Engineer: The problem here is covering a largely oily helical surface, edged with polar groups, without stranding charges against it. The target is a ribbon-helix-helix domain-containing protein from Alphaproteobacteria, possibly just one domain of it.

The target sequence is MTKLVNKVLFINNRRTSMRLCLTEWKLVDEICKNEHIARNDFIELIENSNSSGLGLTYYTRLFVMLYFYNKSPLGRIKTRRHGIGCQSFVSEIITEMSSSHAA

The starting 67-residue minibinder is SPAKKLFKLYRRVLKKMLKHRDFFSSEIIKFFVANYEAFAEASGVEISKEEKEEIYKEVEEKLKELQ

A model of the two together, with the target as the first chain:
């Protein structure tokens, strides 16, 4: 049984907790380092984009999967190359998630 | 439902990652495989016995390649 590690987050002006295994926290922190975003801001962005009915944990897990998939040669979402105001890599992944469950 | 559509996306991407195993670390693959059944349950999707056997067989095969 994989042990879960609880971390307290401060997002959307409230205290919340999130339980992920150690490997998952490592991947989240890797994304935050790569994209220069604080962990609280990262999870807040994910929470604010989630209209799916899935819990924050599973929505975050899907984001992590899509992040590393799109960083690979298979990914269709690539580093932005357009001018000011273009969506970031993180934003493009969130858009893909939102689009995949829209009616 | 939106949750079921997200599980279908998860499943589709996982199968692509397994097919192209060389692009991904074993740690990442194992993480997403470990979450497969729980993600389905959270999304309200029932996975048939046959589907479980198929995906875990493919996982076992792809993760055994060259140590």
């Amino acid at each position: 049984m994989t042990k879960l590690v609880n971390k307290v987050l401060f997002i959307n002006n409230r205290r919340t907790s999130m339980r992920l295994c150690l490997t998952e926290w490592k991947l989240v922190d890797e994304i935050c380092k790569n994209e220069h975003i604080a962990r609280n801001d990262f999870i807040e962005l994910i929470e604010n984009s989630n209209s799916s009915g899935l819990g924050l944990t599973y929505y975050t897990r899907l984001f992590v999967m899509l992040y590393f998939y799109n960083k690979s040669p298979l990914g269709r979402i690539k580093t932005r190359r357009h001018g000011i105001g273009c969506q970031s890599f993180v934003s493009e992944i969130i858009t893909e998630m939102s689009s995949s469950h829209a009616a | 439902s939106p949750a079921k559509k997200l599980f279908k996306l998860y499943r589709r991407v996982l199968k692509k990652m397994l097919k192209h195993r060389d692009f991904f670390s074993s740690e990442i693959i194992k993480f997403f495989v470990a979450n497969y059944e729980a993600f389905a349950e959270a999304s309200g999707v029932e996975i048939s016995k046959e589907e479980k056997e198929e995906i875990y067989k493919e996982v076992e095969e792809k993760l055994k390649e060259l140590q």

Analyst: All structures here are model-generated, and binding effects are predictions from scoring those interfaces, not measurements. The binder lays two helices and their connecting loop across target residues including Tyr58, Leu62, Met65 and Tyr69. Mutations are always in the binder, and the partners I name for them belong to the target.

Engineer: What happens with lysine in place of Leu6 in the first helix, and serine in place of Ala38 in the second?

Analyst: That design outperforms the start in silico and becomes the running best. Lys6 gives up leucine's contacts with Tyr59 and His101, but stays against Ser52, Leu54 and Leu62 and hydrogen-bonds to the backbone of Met97 and Ser99. Ser38 rests on Tyr58, as alanine does. Either mutation could be responsible.

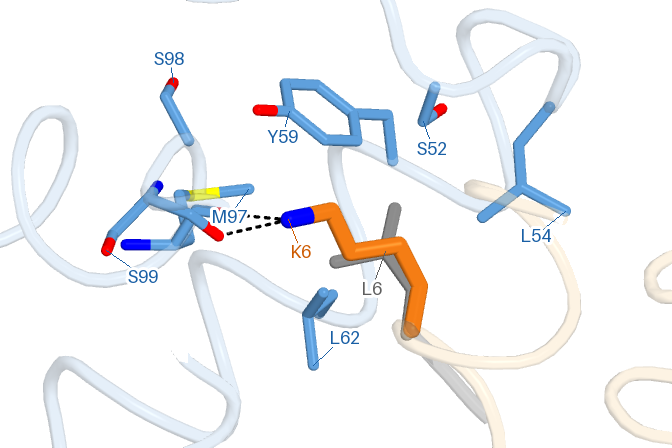
Lysine in place of Leu6 near target Leu54, Tyr59, Leu62, Met97 and Ser99, with the old side chain gray, the new one orange and target residues blue. In every panel, a dashed line is a polar contact in that particular model; the text follows the consensus of the predictions, so the two can differ.

Engineer: Keeping both, what about tyrosine in place of Leu14, in the first helix, and methionine in place of Ser38?

Analyst: It underperforms badly in silico. Leu14 lies against Met65, whereas the tyrosine finds no steady partner. Met38 leaves Tyr58 and only grazes Arg61, and the binder's N-terminal end loses its hold on target Ser52 and Leu54. The larger side chains may disturb how the helices sit.

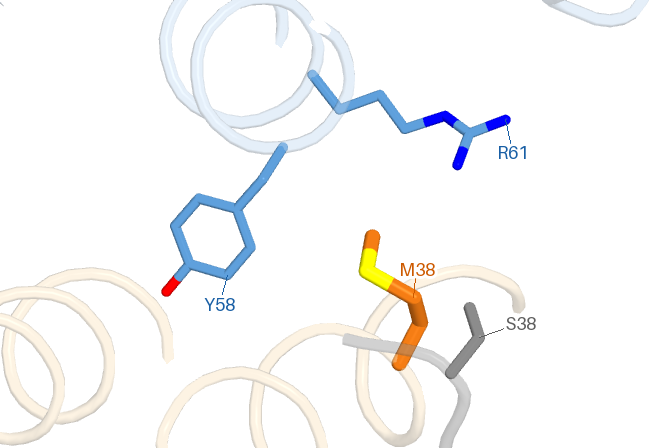
Methionine in place of Ser38, with target Tyr58 and Arg61.

Engineer: And valine in place of Phe31 with leucine in place of Phe32, both in the second helix?

Analyst: In silico this is level with the running best, which stays. Val31 keeps Thr23 and Glu24 but lets go of Cys21 and Arg61, while Leu32 keeps Met65 without Val64. Both rings can go together at little net cost, though opposing effects could be cancelling.

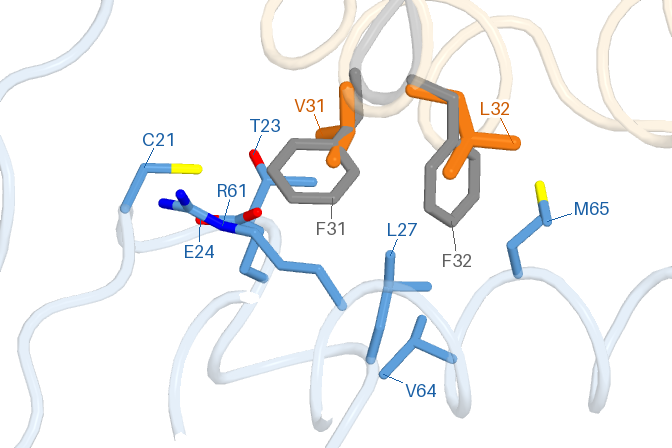
Valine in place of Phe31 and leucine in place of Phe32, with target Thr23, Glu24, Arg61, Val64 and Met65.

Engineer: Suppose we take leucine in place of Lys6, with valine in place of Phe31.

Analyst: This design outperforms the running best in silico and takes over, carrying Leu6, Val31 and Ser38. Leu6 trades the backbone hydrogen bonds and Ser52 for renewed contact with Tyr59 and His101, and binder Pro2 and Lys5 also regain His101. Val31 again sits on Thr23 and Glu24. Leucine plausibly suits its oily surroundings, but the mutations share the credit.

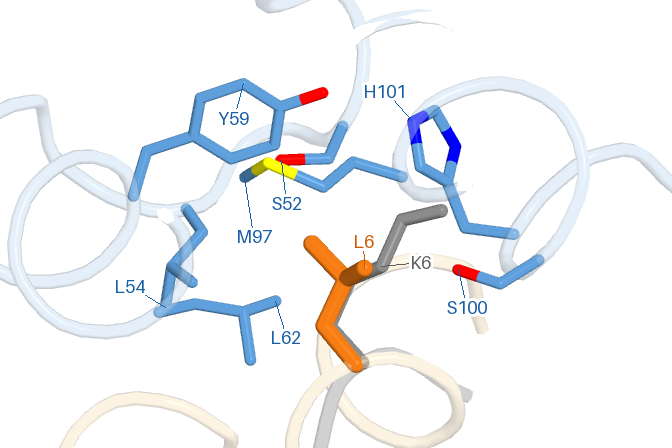
Leucine in place of Lys6, with target Leu54, Tyr59, Leu62 and His101.

Engineer: Early in the second helix, how do aspartate in place of Glu27 and leucine in place of Ile28 fare?

Analyst: They make no real difference in silico. The shorter Asp27 scarcely reaches Thr23, which glutamate lies against, and Leu28 meets Leu27 and Phe68 just as isoleucine does. The Thr23 contact seems minor, and either aliphatic shape appears to fit.

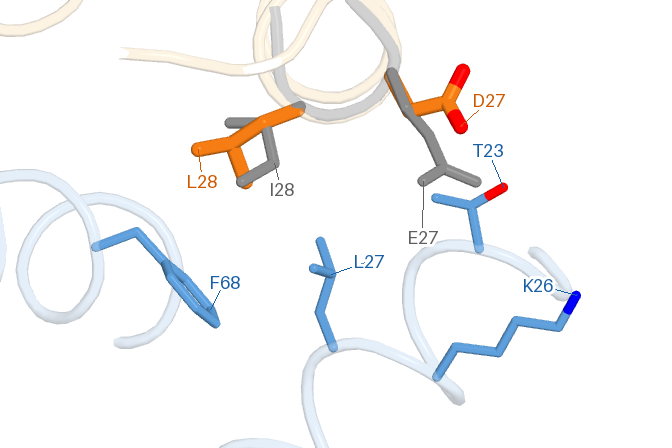
Aspartate in place of Glu27 and leucine in place of Ile28, with target Thr23, Leu27 and Phe68.

Engineer: In the first helix, what about histidine in place of Lys5 and tyrosine in place of Leu14?

Analyst: The pair underperforms in silico. His5 stays against His101 but lacks lysine's hydrogen bond to the Ala102 backbone. Tyr14 preserves the Met65 contact this time. The missing bond may matter, although both designs containing Tyr14 also fall behind.

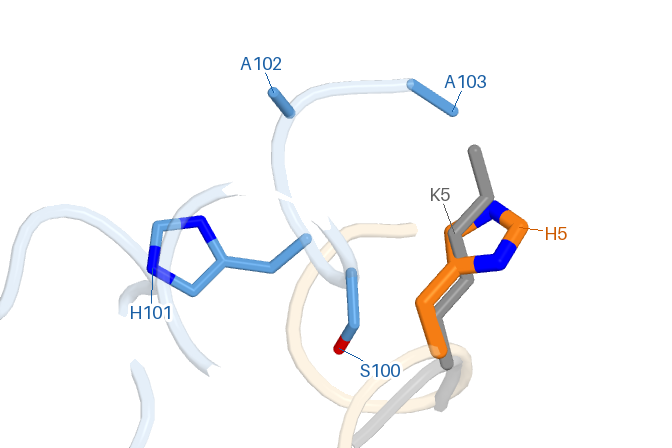
Histidine in place of Lys5, with target His101 and Ala102.

Engineer: What if we use phenylalanine in place of Ile28 and leucine in place of Phe32?

Analyst: In silico, it underperforms the running best. Phe28 retains Leu27 and Phe68 and picks up Val64, which Leu32 no longer reaches. Meanwhile binder Leu9 and Leu14 lose target Leu62 and Met65 respectively. Moving the ring seems to unsettle the other helix.

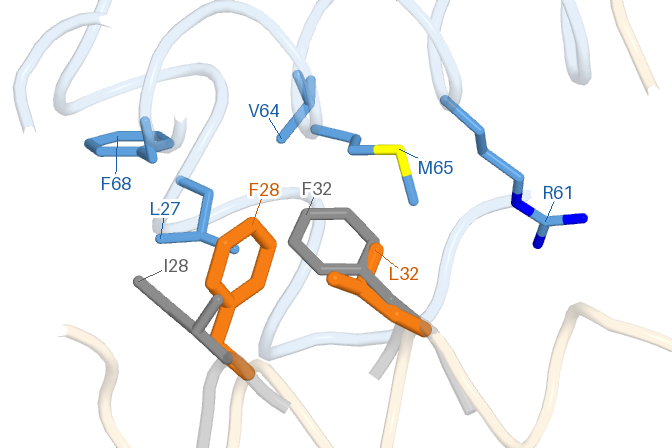
Phenylalanine in place of Ile28 and leucine in place of Phe32, with target Leu27, Val64, Met65 and Phe68.

Engineer: How about methionine in place of Leu6, and asparagine in place of His20 in the loop?

Analyst: The result is a tie in silico, so neither is kept. Met6 preserves leucine's partners and adds Ser100, while Asn20 touches Leu74 as histidine does. Position 6 apparently accepts another flexible hydrophobic chain.

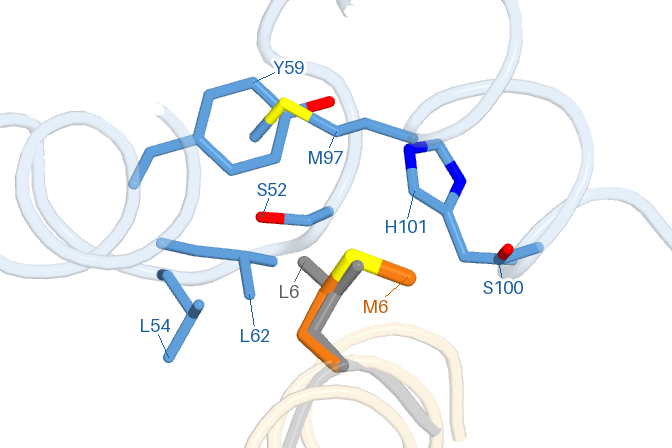
Methionine in place of Leu6, with target Leu54, Tyr59, Leu62, Ser100 and His101.

Engineer: Consider leucine in place of Ile28 with asparagine in place of Phe32.

Analyst: That combination underperforms in silico. Leu28 holds Phe68 but not Leu27, and Asn32 holds Met65 but not Val64. Binder Leu9 and Leu14 again lose contact. Since Leu28 is tolerated in an earlier design, the likelier cause is a small polar amide replacing a ring on a greasy patch.

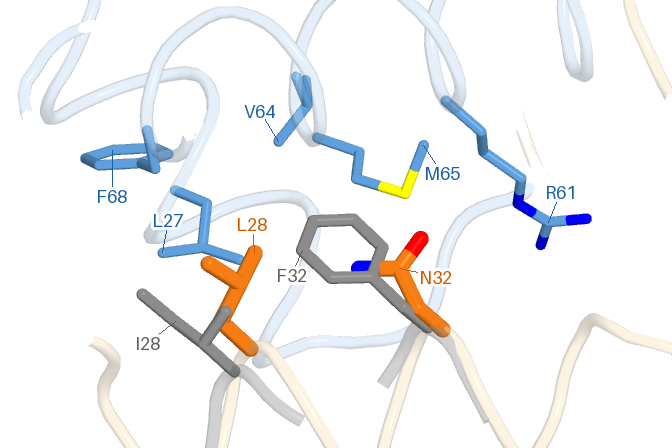
Leucine in place of Ile28 and asparagine in place of Phe32, with target Leu27, Val64, Met65 and Phe68.

Engineer: And methionine in place of Phe23, in the loop, with leucine in place of Ile28?

Analyst: It matches the running best in silico without displacing it. Met23 covers Pro73 and Leu74 like the phenylalanine, and Leu28 keeps both Leu27 and Phe68. The target's loop seems not to need an aromatic partner here.

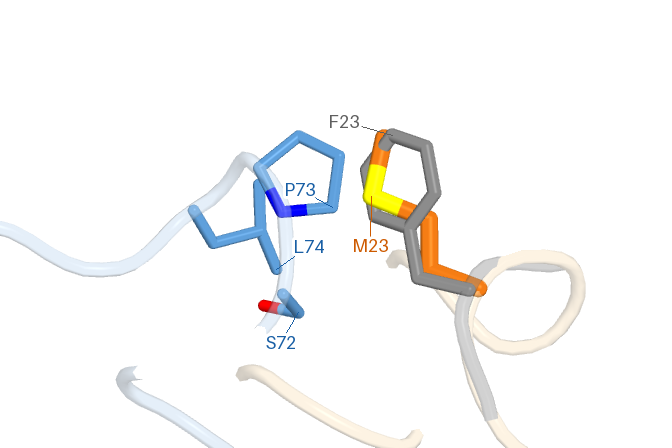
Methionine in place of Phe23, with target Pro73 and Leu74.

Engineer: What comes of tyrosine in place of Phe23 and leucine in place of Phe32?

Analyst: This design underperforms in silico. Tyr23 keeps Pro73 and Leu74, while Leu32 drops Val64 and binder Glu27 comes away from target Thr23. Losing Val64 could contribute, but Leu32 also appears in a level design, so the added hydroxyl cannot be excused.

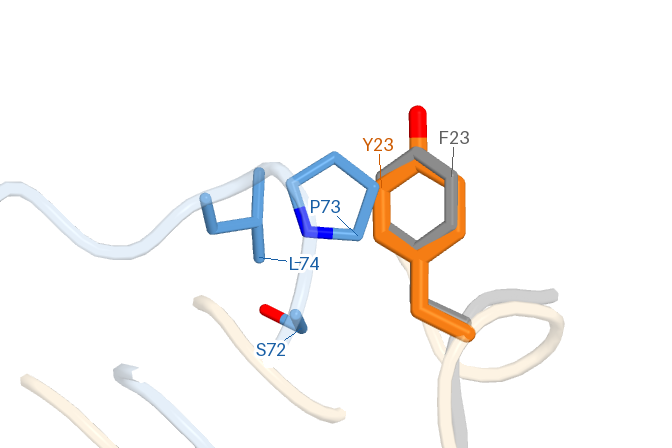
Tyrosine in place of Phe23, with target Pro73 and Leu74.

Engineer: Along the second helix, what about arginine in place of Glu27 and histidine in place of Phe39?

Analyst: Together they underperform in silico. Arg27 still touches Thr23 and adds a salt bridge to the target's Glu30. Phe39 spans Leu54, Tyr58 and Leu62, but histidine retains only Tyr58. A smaller, more polar ring probably leaves those leucines poorly covered, at a cost the salt bridge fails to repay.

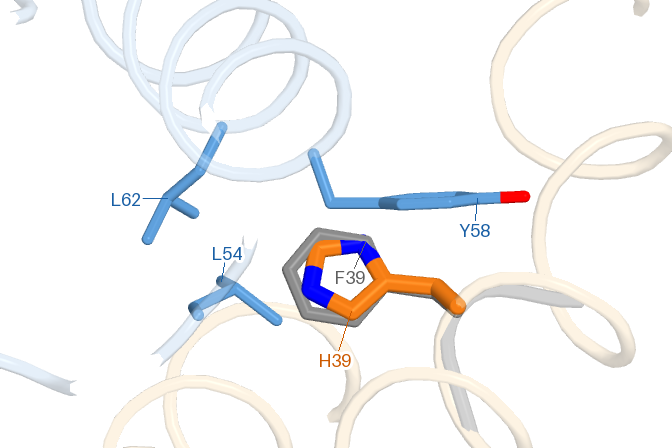
Histidine in place of Phe39, with target Leu54, Tyr58 and Leu62.

Engineer: How does the first helix take tyrosine in place of Leu9 and methionine in place of Tyr10?

Analyst: The design underperforms by a wide margin in silico. Tyr9 leaves Leu62 for Leu66, Glu96 and Ser100, hydrogen-bonding to Glu96, while Met10 keeps Leu62 and Met65. Binder Leu6, Leu14 and Ser38 lose target Leu54, Met65 and Tyr58 respectively. Such scattered losses suggest the whole binder shifts.

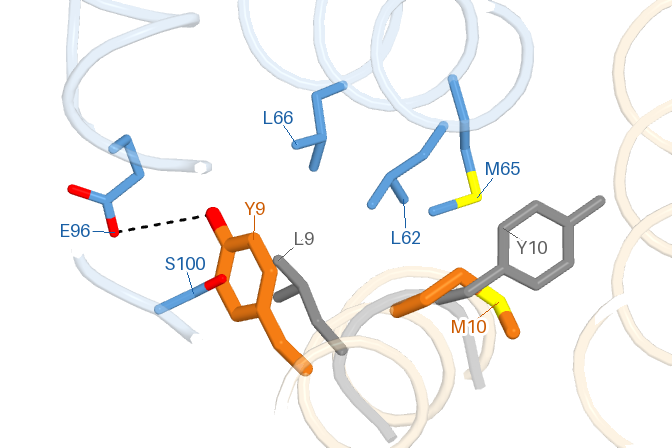
Tyrosine in place of Leu9 and methionine in place of Tyr10, with target Leu62, Met65, Leu66, Glu96 and Ser100.

Engineer: What about asparagine in place of Phe32 and glycine in place of Ser38?

Analyst: Against the running best, it underperforms in silico. Asn32 again misses Val64. Ser38 both rests on and hydrogen-bonds to Tyr58 in the running best, whereas glycine hardly touches it and tends to destabilize helices. Either change could hurt.

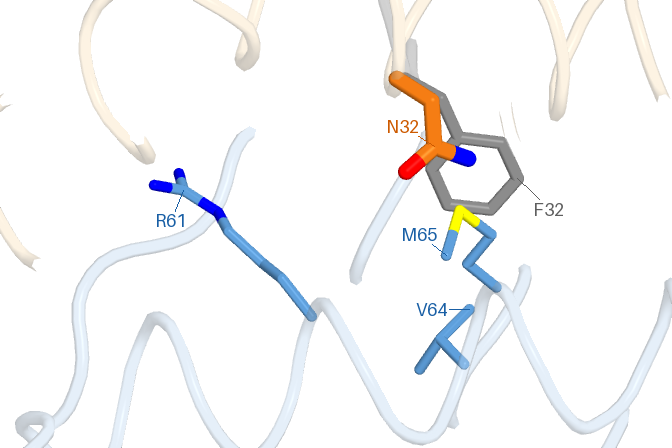
Asparagine in place of Phe32, with target Val64 and Met65.

Engineer: And arginine in place of Lys5, with aspartate in place of Ser43 in the second helix?

Analyst: In silico, that underperforms severely. Arg5 moves to Ser100, abandoning His101 and the Ala102 backbone. Ser43 only brushes Leu54, and Asp43 has no stable contact, while nearby binder Ser38 loses target Tyr58 altogether. A carboxylate beside this hydrophobic patch may be unwelcome, but its effect isn't separated from arginine's.

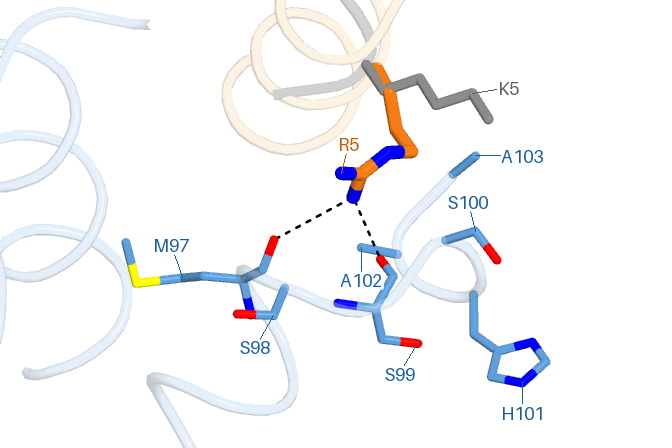
Arginine in place of Lys5, with target Ser100, His101 and Ala102.

Engineer: Suppose it is asparagine in place of Lys5 and asparagine in place of Phe32.

Analyst: The double mutation underperforms in silico. Asn5 merely skims Ser100, His101 and Ala103, perhaps too short for lysine's backbone bond. Asn32 retains only Met65, and binder Leu9 and Leu14 detach as in the other Asn32 designs, so position 5 need not be the cause.

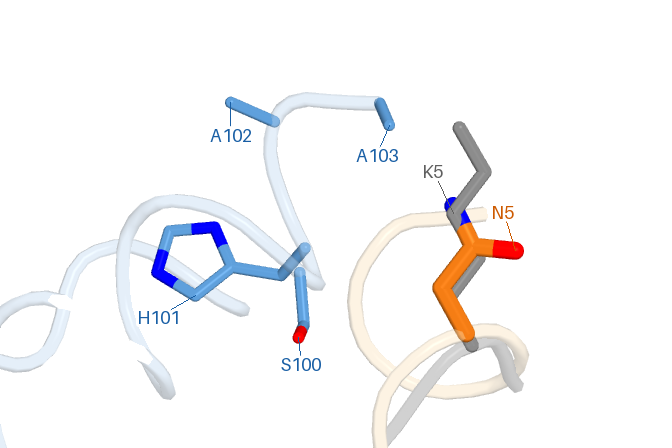
Asparagine in place of Lys5, with target Ser100, His101, Ala102 and Ala103.

Engineer: What do glutamate in place of Ile28 and leucine in place of Val31 do?

Analyst: They underperform in silico. Leu31 keeps valine's partners, Thr23 and Glu24, but Glu28 loses Leu27 and makes only glancing contact with Phe68. Putting a charge against those nonpolar side chains is the more plausible cost.

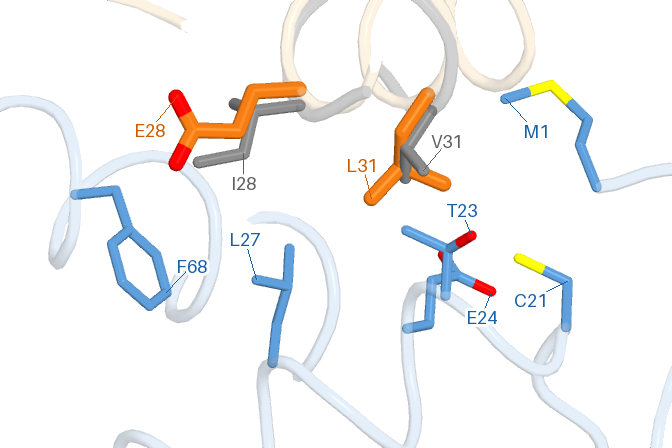
Glutamate in place of Ile28 and leucine in place of Val31, with target Thr23, Glu24, Leu27 and Phe68.

Engineer: And glutamate in place of Val13, in the first helix, with tyrosine in place of Ser38?

Analyst: This one underperforms heavily in silico. Glu13 keeps Met65 and Tyr69 and hydrogen-bonds to the latter, but loses Leu66 and lies near the like-charged Glu96. Tyr38 stays on Tyr58, bonds to its backbone and reaches Arg61, while binder Leu6 slips off target Leu54 and Tyr59. Repulsion and crowding may both outweigh the new bonds.

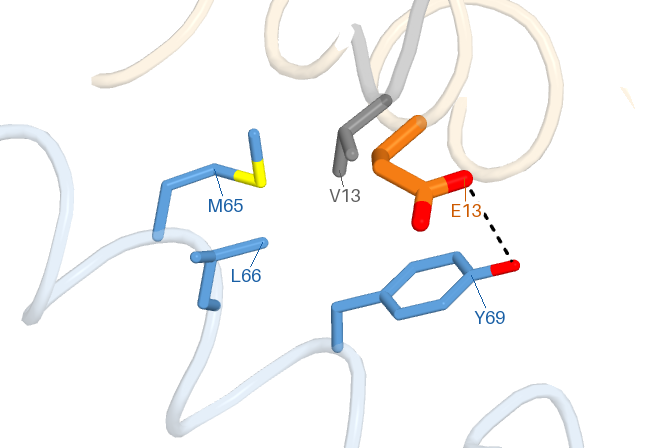
Glutamate in place of Val13, with target Met65, Leu66 and Tyr69.

Engineer: Which design is best overall?

Analyst: The one with valine in place of Phe31 and serine in place of Ala38, with the original Leu6 restored. It far outperforms the start in silico, and its modelled interface is confident.

Its sequence is SPAKKLFKLYRRVLKKMLKHRDFFSSEIIKVFVANYESFAEASGVEISKEEKEEIYKEVEEKLKELQ

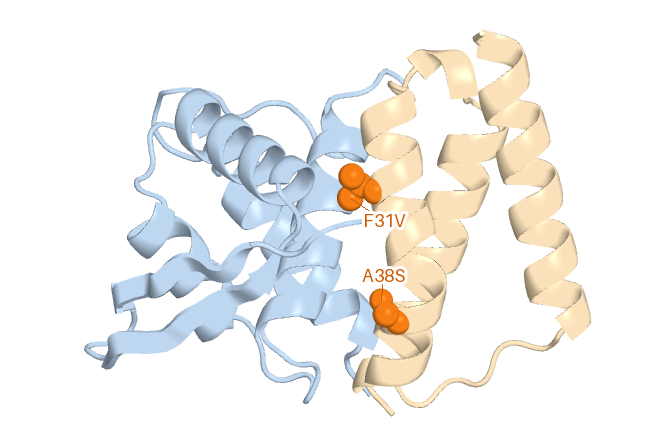
The final complex, with the target pale blue, the binder pale orange and side chains differing from the start as orange spheres.

Engineer: So what does this target want from a binder?

Analyst: The predictions favor continuous hydrophobic cover. Binder Leu6, Leu9, Tyr10 and Phe39 gather around target Leu62, while binder Val13, Leu14 and Phe32 meet target Met65. Leucine or methionine serves at binder position 6, isoleucine or leucine at 28, and phenylalanine or methionine at 23. Phenylalanine is the safest choice at 32 and 39, whereas valine suffices at 31.

At the edges, they favor binder Lys5 reaching the target's Ala102 backbone and a small Ser38 bonding to target Tyr58. They lean against acids at binder positions 13, 28 and 43, polar replacements at 32 and 39, and bulkier residues at 9, 14 and 38, though these are inferences from paired mutations. In these designs, a new hydrogen bond or salt bridge often fails to make up for lost hydrophobic packing.